Target antitoxin sequence: MQILTAKDAKYGFGRLIDLARAEPVAVAKHGRTVVVVMSVEEYERLKALDEGITAPKRHSVGKNTNE

Starting minibinder sequence (78 residues): PSPVMSLKALLEELMRLGAGVIFVAKRVGDLILITPYRIRRKRDGTPELEVLKEIDRPISEDEALRVFEEAVEEAERQ

This is the structural model for those sequences.
Amino acid sequence: MQILTAKDAKYGFGRLIDLARAEPVAVAKHGRTVVVVMSVEEYERLKALDEGITAPKRHSVGKNTNE
Amino acid sequence: PSPVMSLKALLEELMRLGAGVIFVAKRVGDLILITPYRIRRKRDGTPELEVLKEIDRPISEDEALRVFEEAVEEAERQ
């Protein structure tokens, strides 16, 4: 997990959002993590893992599989 | 190696590090969709997320930064 200072997050907020696409990013003040930023996609993925859902058979891959 | 981590497991680790808030965010064109959540514990001790501010449309980077800064202040207070 990458760690930025609160100063770095303020001066590079767009970069912080872009970094969070790859993995959650911690933001620290005075050497202590205060918040974490993550993507919507990562959040939804982690929620699915909480439910123990790993079976793609459940997926409706019907008529639309954009890549 | 990167272990598979559930949301609950991640929230436990974040709370252990002292984090009280997470931001779930996505870039949408030139705008940012962001939702700030407080990490809290349920009565049974499991972690969960509570929405701090409802933002139902993408906003500018400047507005998203302000939301972020407010949530950092909230995390520091509590």

The site centres on a target strand, T33 to S39, which pairs with the binder's first strand through backbone hydrogen bonds. On one side, binder helix 1 meets the target helix bearing Y43, L46 and D50. On the other, binder helix 2 lies across target K10 and F13. All structures and binding effects described here are computed rather than measured, and may be in error.

The first variant combines L7Y and I22W, and ranks lower than the starting design, which remains the parent sequence. In binder helix 1, L7 rests against target Y43, L46 and K47. Tyrosine also reaches target D50 but loses the backbone hydrogen bond to L46, and binder S6 loses its bond to D50. In strand 1, W22 adds target Y43 to the V36 and M38 contacts of isoleucine. The larger rings may crowd the target helix, though their effects cannot be separated.

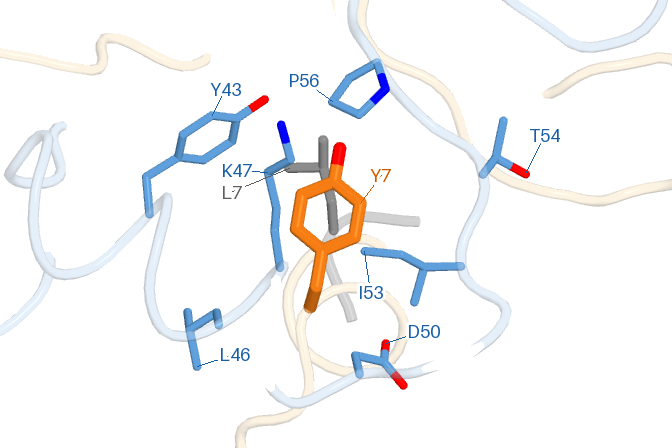
L7Y near target Y43, L46, K47 and D50, with the old side chain gray, the new one orange and target residues blue. The close-ups each come from a single predicted structure, whose polar contacts are dashed; a bond that most other predictions lack is treated as absent in the text.

L65M leaves predicted binding unchanged. Leucine and methionine at this helix 2 position both contact target K10 and F13, suggesting that either hydrophobic side chain serves. The parent sequence keeps leucine.

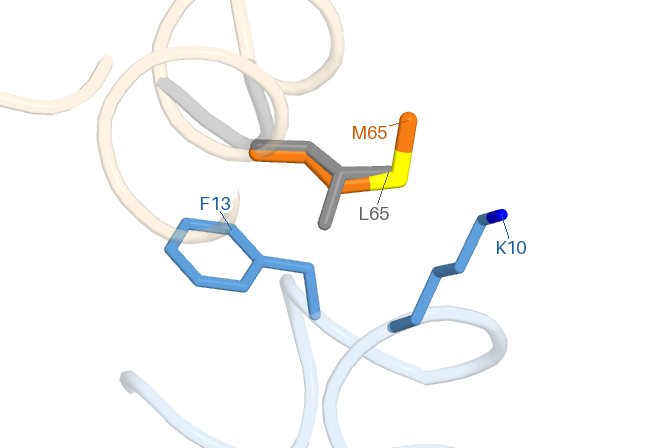
L65M beside target K10 and F13.

A variant carrying V24F and R27V in strand 1 ranks level with the parent sequence and is set aside. F24 keeps valine's contacts with target V40 and Y43 and adds M38. V27 only grazes target I17, giving up arginine's salt bridge to D18 and hydrogen bond to the G14 backbone. Added packing may offset the lost polar contacts, or both changes may matter little.

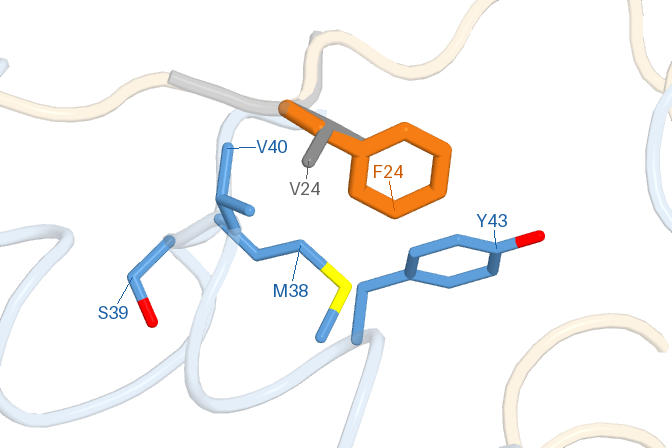
V24F near target M38, V40 and Y43, with the old binder laid onto the new pose.

Together, A25N and F68V are expected neither to help nor to hurt, and are not retained. In strand 1, N25 preserves alanine's backbone pairing with target M38 and V40, adding contact with I17 and another hydrogen bond to the M38 backbone. In helix 2, F68 fills a hydrophobic patch of target A9, F13, L16, V27, V35 and V37, of which valine reaches only F13. A gain at one position could be masking a loss at the other.

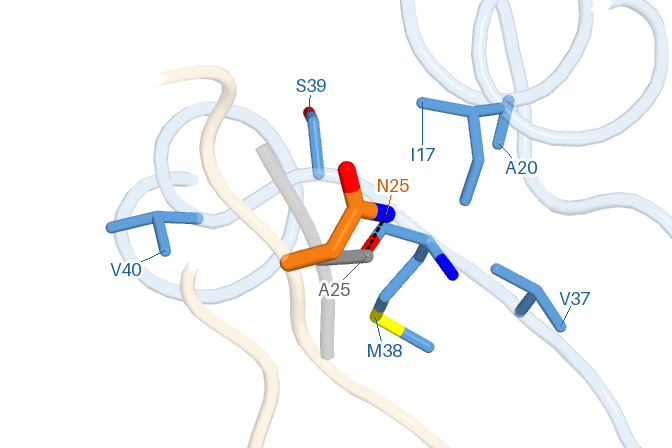
A25N among target I17, V37, M38 and V40.

With L14M and V21A, predicted binding is about the same, so the parent sequence stands. In helix 1, M14 holds leucine's contact with target V36 but not with M1. In strand 1, A21 still touches target V35 and pairs with the V36 backbone, which may be why the smaller side chain is tolerated.

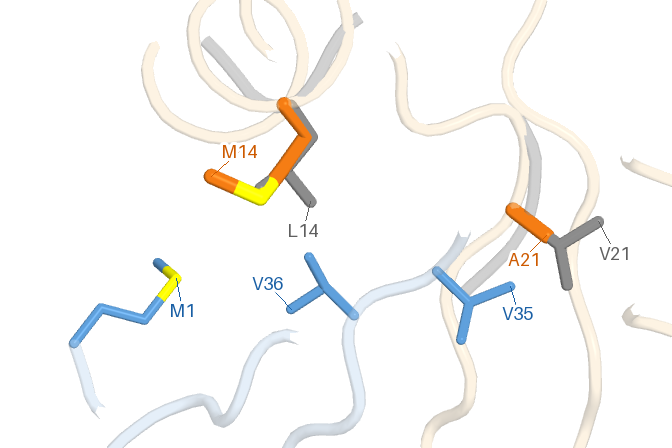
V21A and L14M with target M1, V35 and V36.

V21I ranks alongside the parent sequence and is not adopted. Isoleucine makes the same contact with target V35 and backbone bond to V36 as valine. This position appears to accept aliphatic side chains of several sizes.

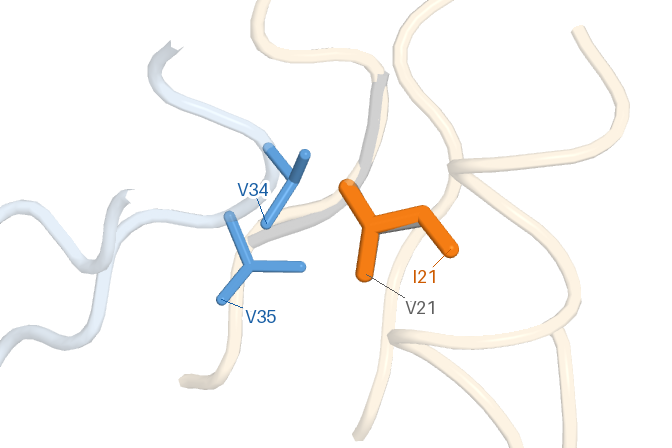
V21I next to target V34 and V35.

E69V has no appreciable effect on predicted binding, and glutamate stays. Valine at this helix 2 position remains against target K10 but cannot form the salt bridge. That ion pair may contribute little, as is common where water competes for the charges.

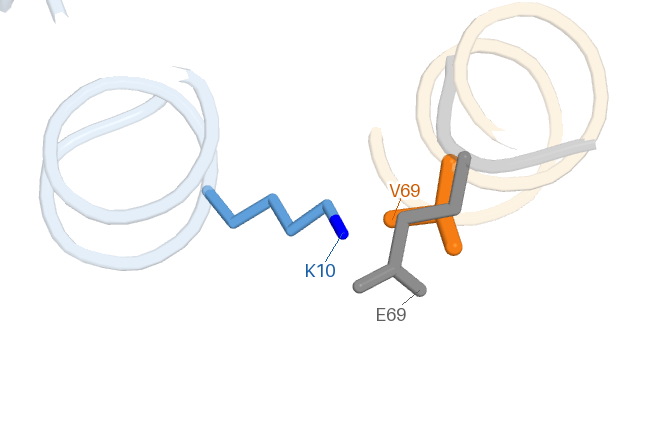
E69V facing target K10.

The L17T and A25S variant is expected to bind about as well as the parent sequence, which is kept. Binder residue 17, in helix 1, only skims target T33 as either leucine or threonine. S25 maintains the strand pairing and adds a hydrogen bond to the target M38 backbone, while binder K26 loses its salt bridge to target E41. As with asparagine, the extra bond comes with no net gain.

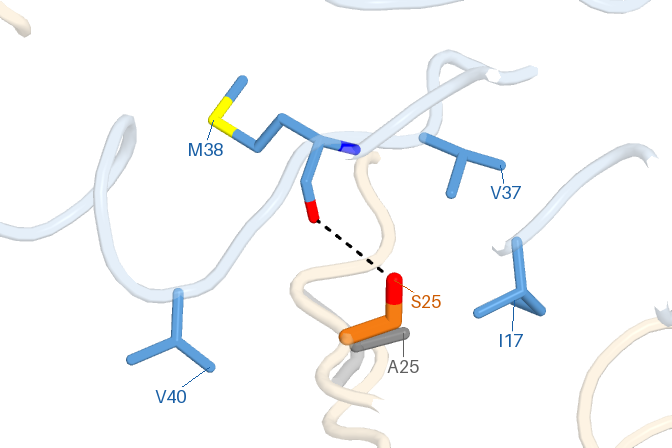
A25S near target I17, V37, M38 and V40.

Predicted binding is unchanged by I22M, which is not carried forward. Methionine retains isoleucine's contacts with target V36 and M38 and extends to Y43, so reaching that ring seems insufficient in itself to help.

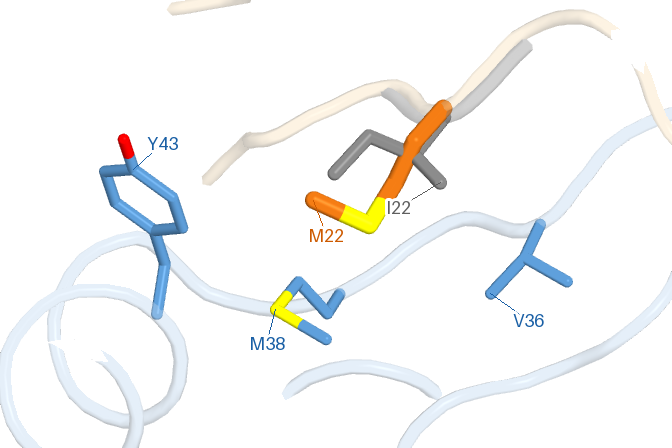
I22M with target V36, M38 and Y43.

Pairing A19M with L65M leaves the ranking, and the parent sequence, as they were. In the loop before strand 1, A19 makes only glancing contact with the target strand, whereas methionine lies against T33, V34 and V36. M65 again meets target K10 and F13. The contacts do not explain why the added packing brings no benefit.

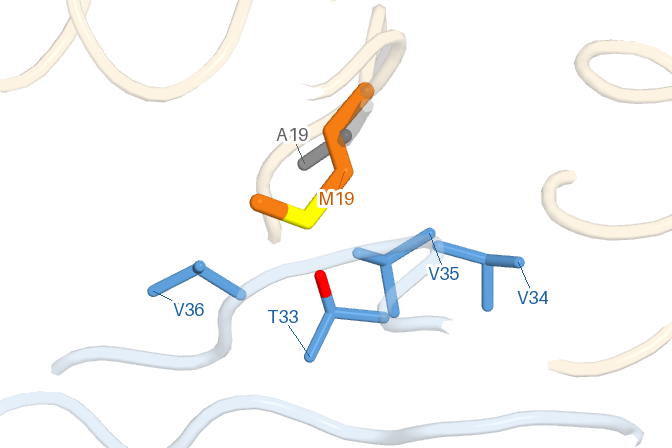
A19M along target T33 to V36.

E61D is expected to be neutral and is not kept. Both acidic side chains sit in helix 2 at the fringe of target F13 and G14, so shortening this one probably disturbs little.

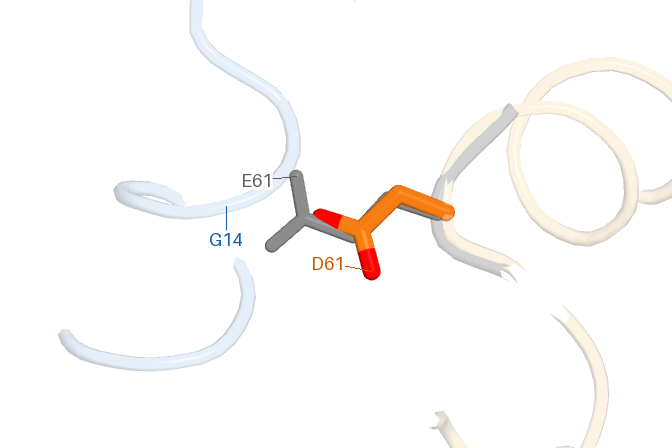
E61D near target G14.

The F23I variant is expected to be a much stronger binder and becomes the parent sequence. In the middle of strand 1, both residues contact target V35 and V37 and form backbone hydrogen bonds with V36 and M38, so the contacts alone do not explain the gain. Plausibly, β-branched isoleucine favors the strand conformation and fits against the two valines more comfortably than an aromatic ring.

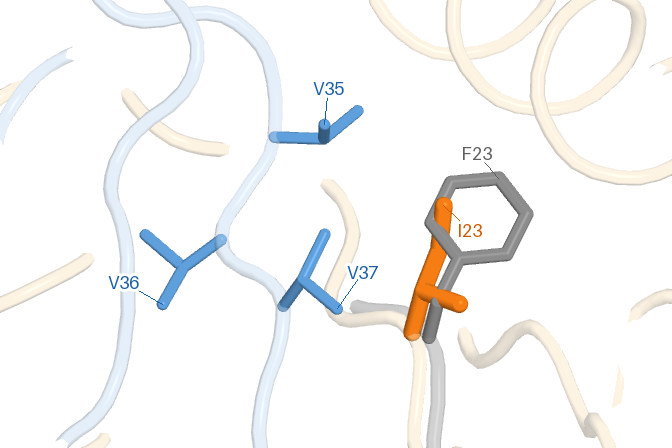
F23I against target V35, V36 and V37.

On this new background, A75M reduces predicted binding and is dropped. Alanine and methionine at this helix 2 position both touch target V34. The longer side chain finds no new partner and may be too large for the space.

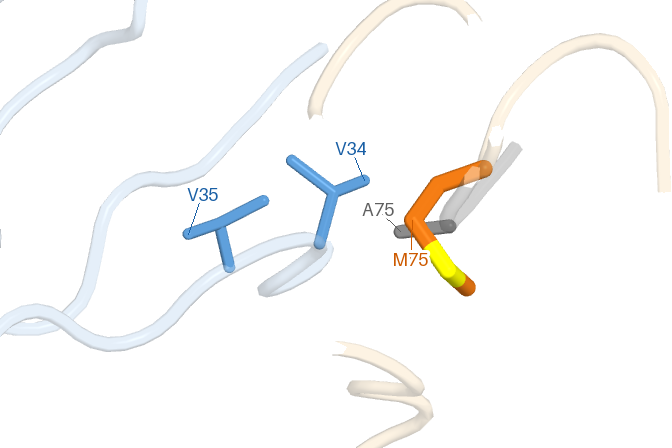
A75M beside target V34 and V35.

Predicted binding is improved by S6G with L10F, and both join F23I in the parent sequence. In helix 1, L10 scarcely reaches target M1, M38 and L46, whereas phenylalanine settles against all of them and P24. In the preceding loop, G6 gives up serine's hydrogen bond to target D50, but the binder L7 backbone gains one to that residue. Filling the hydrophobic hollow is a likely cause, although glycine may also let the loop adjust, and neither substitution is tested alone.

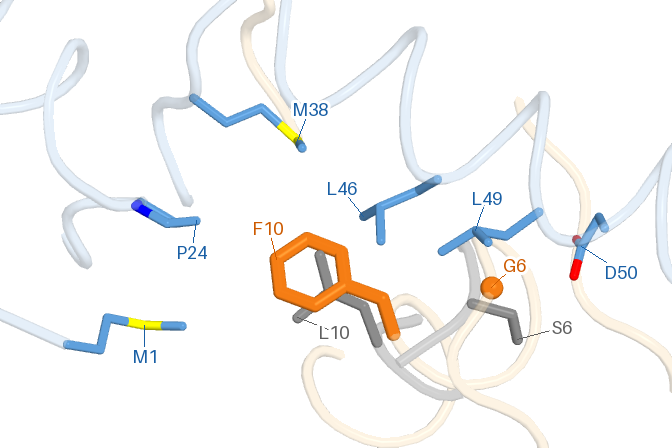
L10F and S6G with target M1, P24, M38, L46, L49 and D50.

The combination of I22H and I32Y is expected to hurt, leaving the parent sequence in place. Binder I22 now only brushes target V36 and M38, while histidine contacts M38 and hydrogen bonds to the V36 backbone. In strand 2, Y32 meets target F13 and I17, as isoleucine does. Elsewhere, binder V24 loses contact with target M38, and binder E61 loses a hydrogen bond to target G14. One or both polar rings may suit these hydrophobic surfaces poorly.

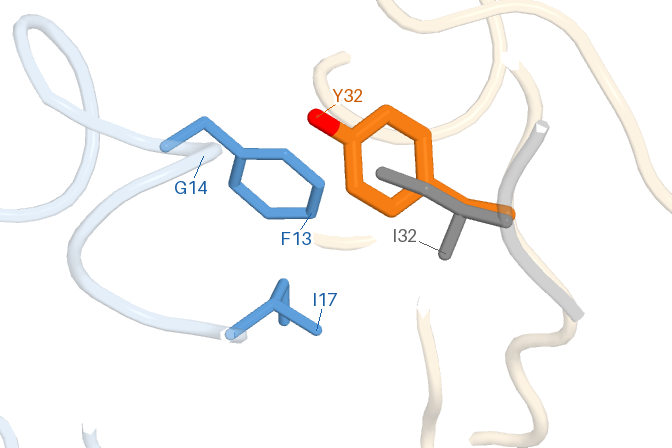
I32Y near target F13, G14 and I17.

L7H is expected to give a weaker binder and is not retained. Histidine preserves leucine's backbone bonds and its contacts with target Y43, L46 and K47, and adds packing against D50, while binder V24 parts from target M38. Leucine probably matches the nonpolar part of this helix face better, a reading consistent with the variant containing L7Y.

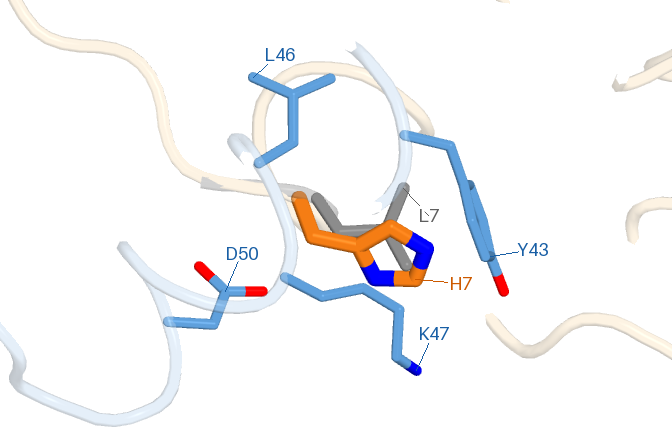
L7H among target Y43, L46, K47 and D50.

The best design carries S6G, L10F and F23I, and ranks far higher than the start, with a confidently predicted interface.

Final sequence: PSPVMGLKAFLEELMRLGAGVIIVAKRVGDLILITPYRIRRKRDGTPELEVLKEIDRPISEDEALRVFEEAVEEAERQ

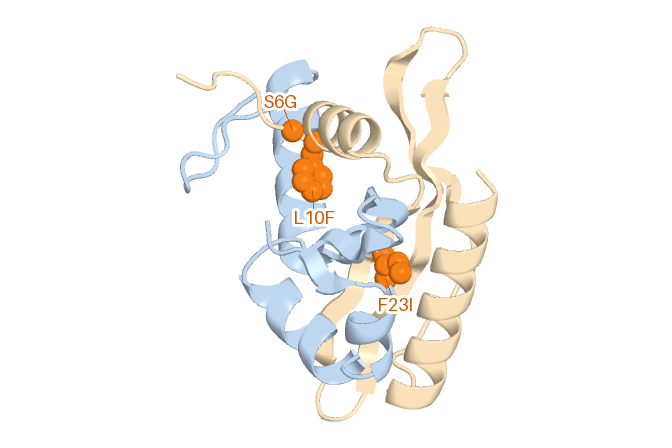
The final complex, with the target pale blue, the binder pale orange and the side chains that differ from the start as orange spheres.

For this target, the predictions favor a binder whose residues 20 to 25 pair with the backbone of target V34 to V40, with hydrophobic packing on both sides. The clearest preference is for isoleucine over phenylalanine at binder position 23, against target V35 and V37. At helix 1, they favor leucine at position 7 and, together with glycine at 6, phenylalanine at 10 to reach target M1, P24, M38 and L46. Binder I32, L65 and F68 cover target F13 from the other flank.

Binder positions 21, 22 and 65 tolerate modest hydrophobic exchanges, and the salt bridge from position 69 appears dispensable. The predictions disfavor methionine in place of alanine at binder position 75 and polar rings at 7. Rings at 22 and 32 also warrant caution, although that evidence comes only from paired substitutions.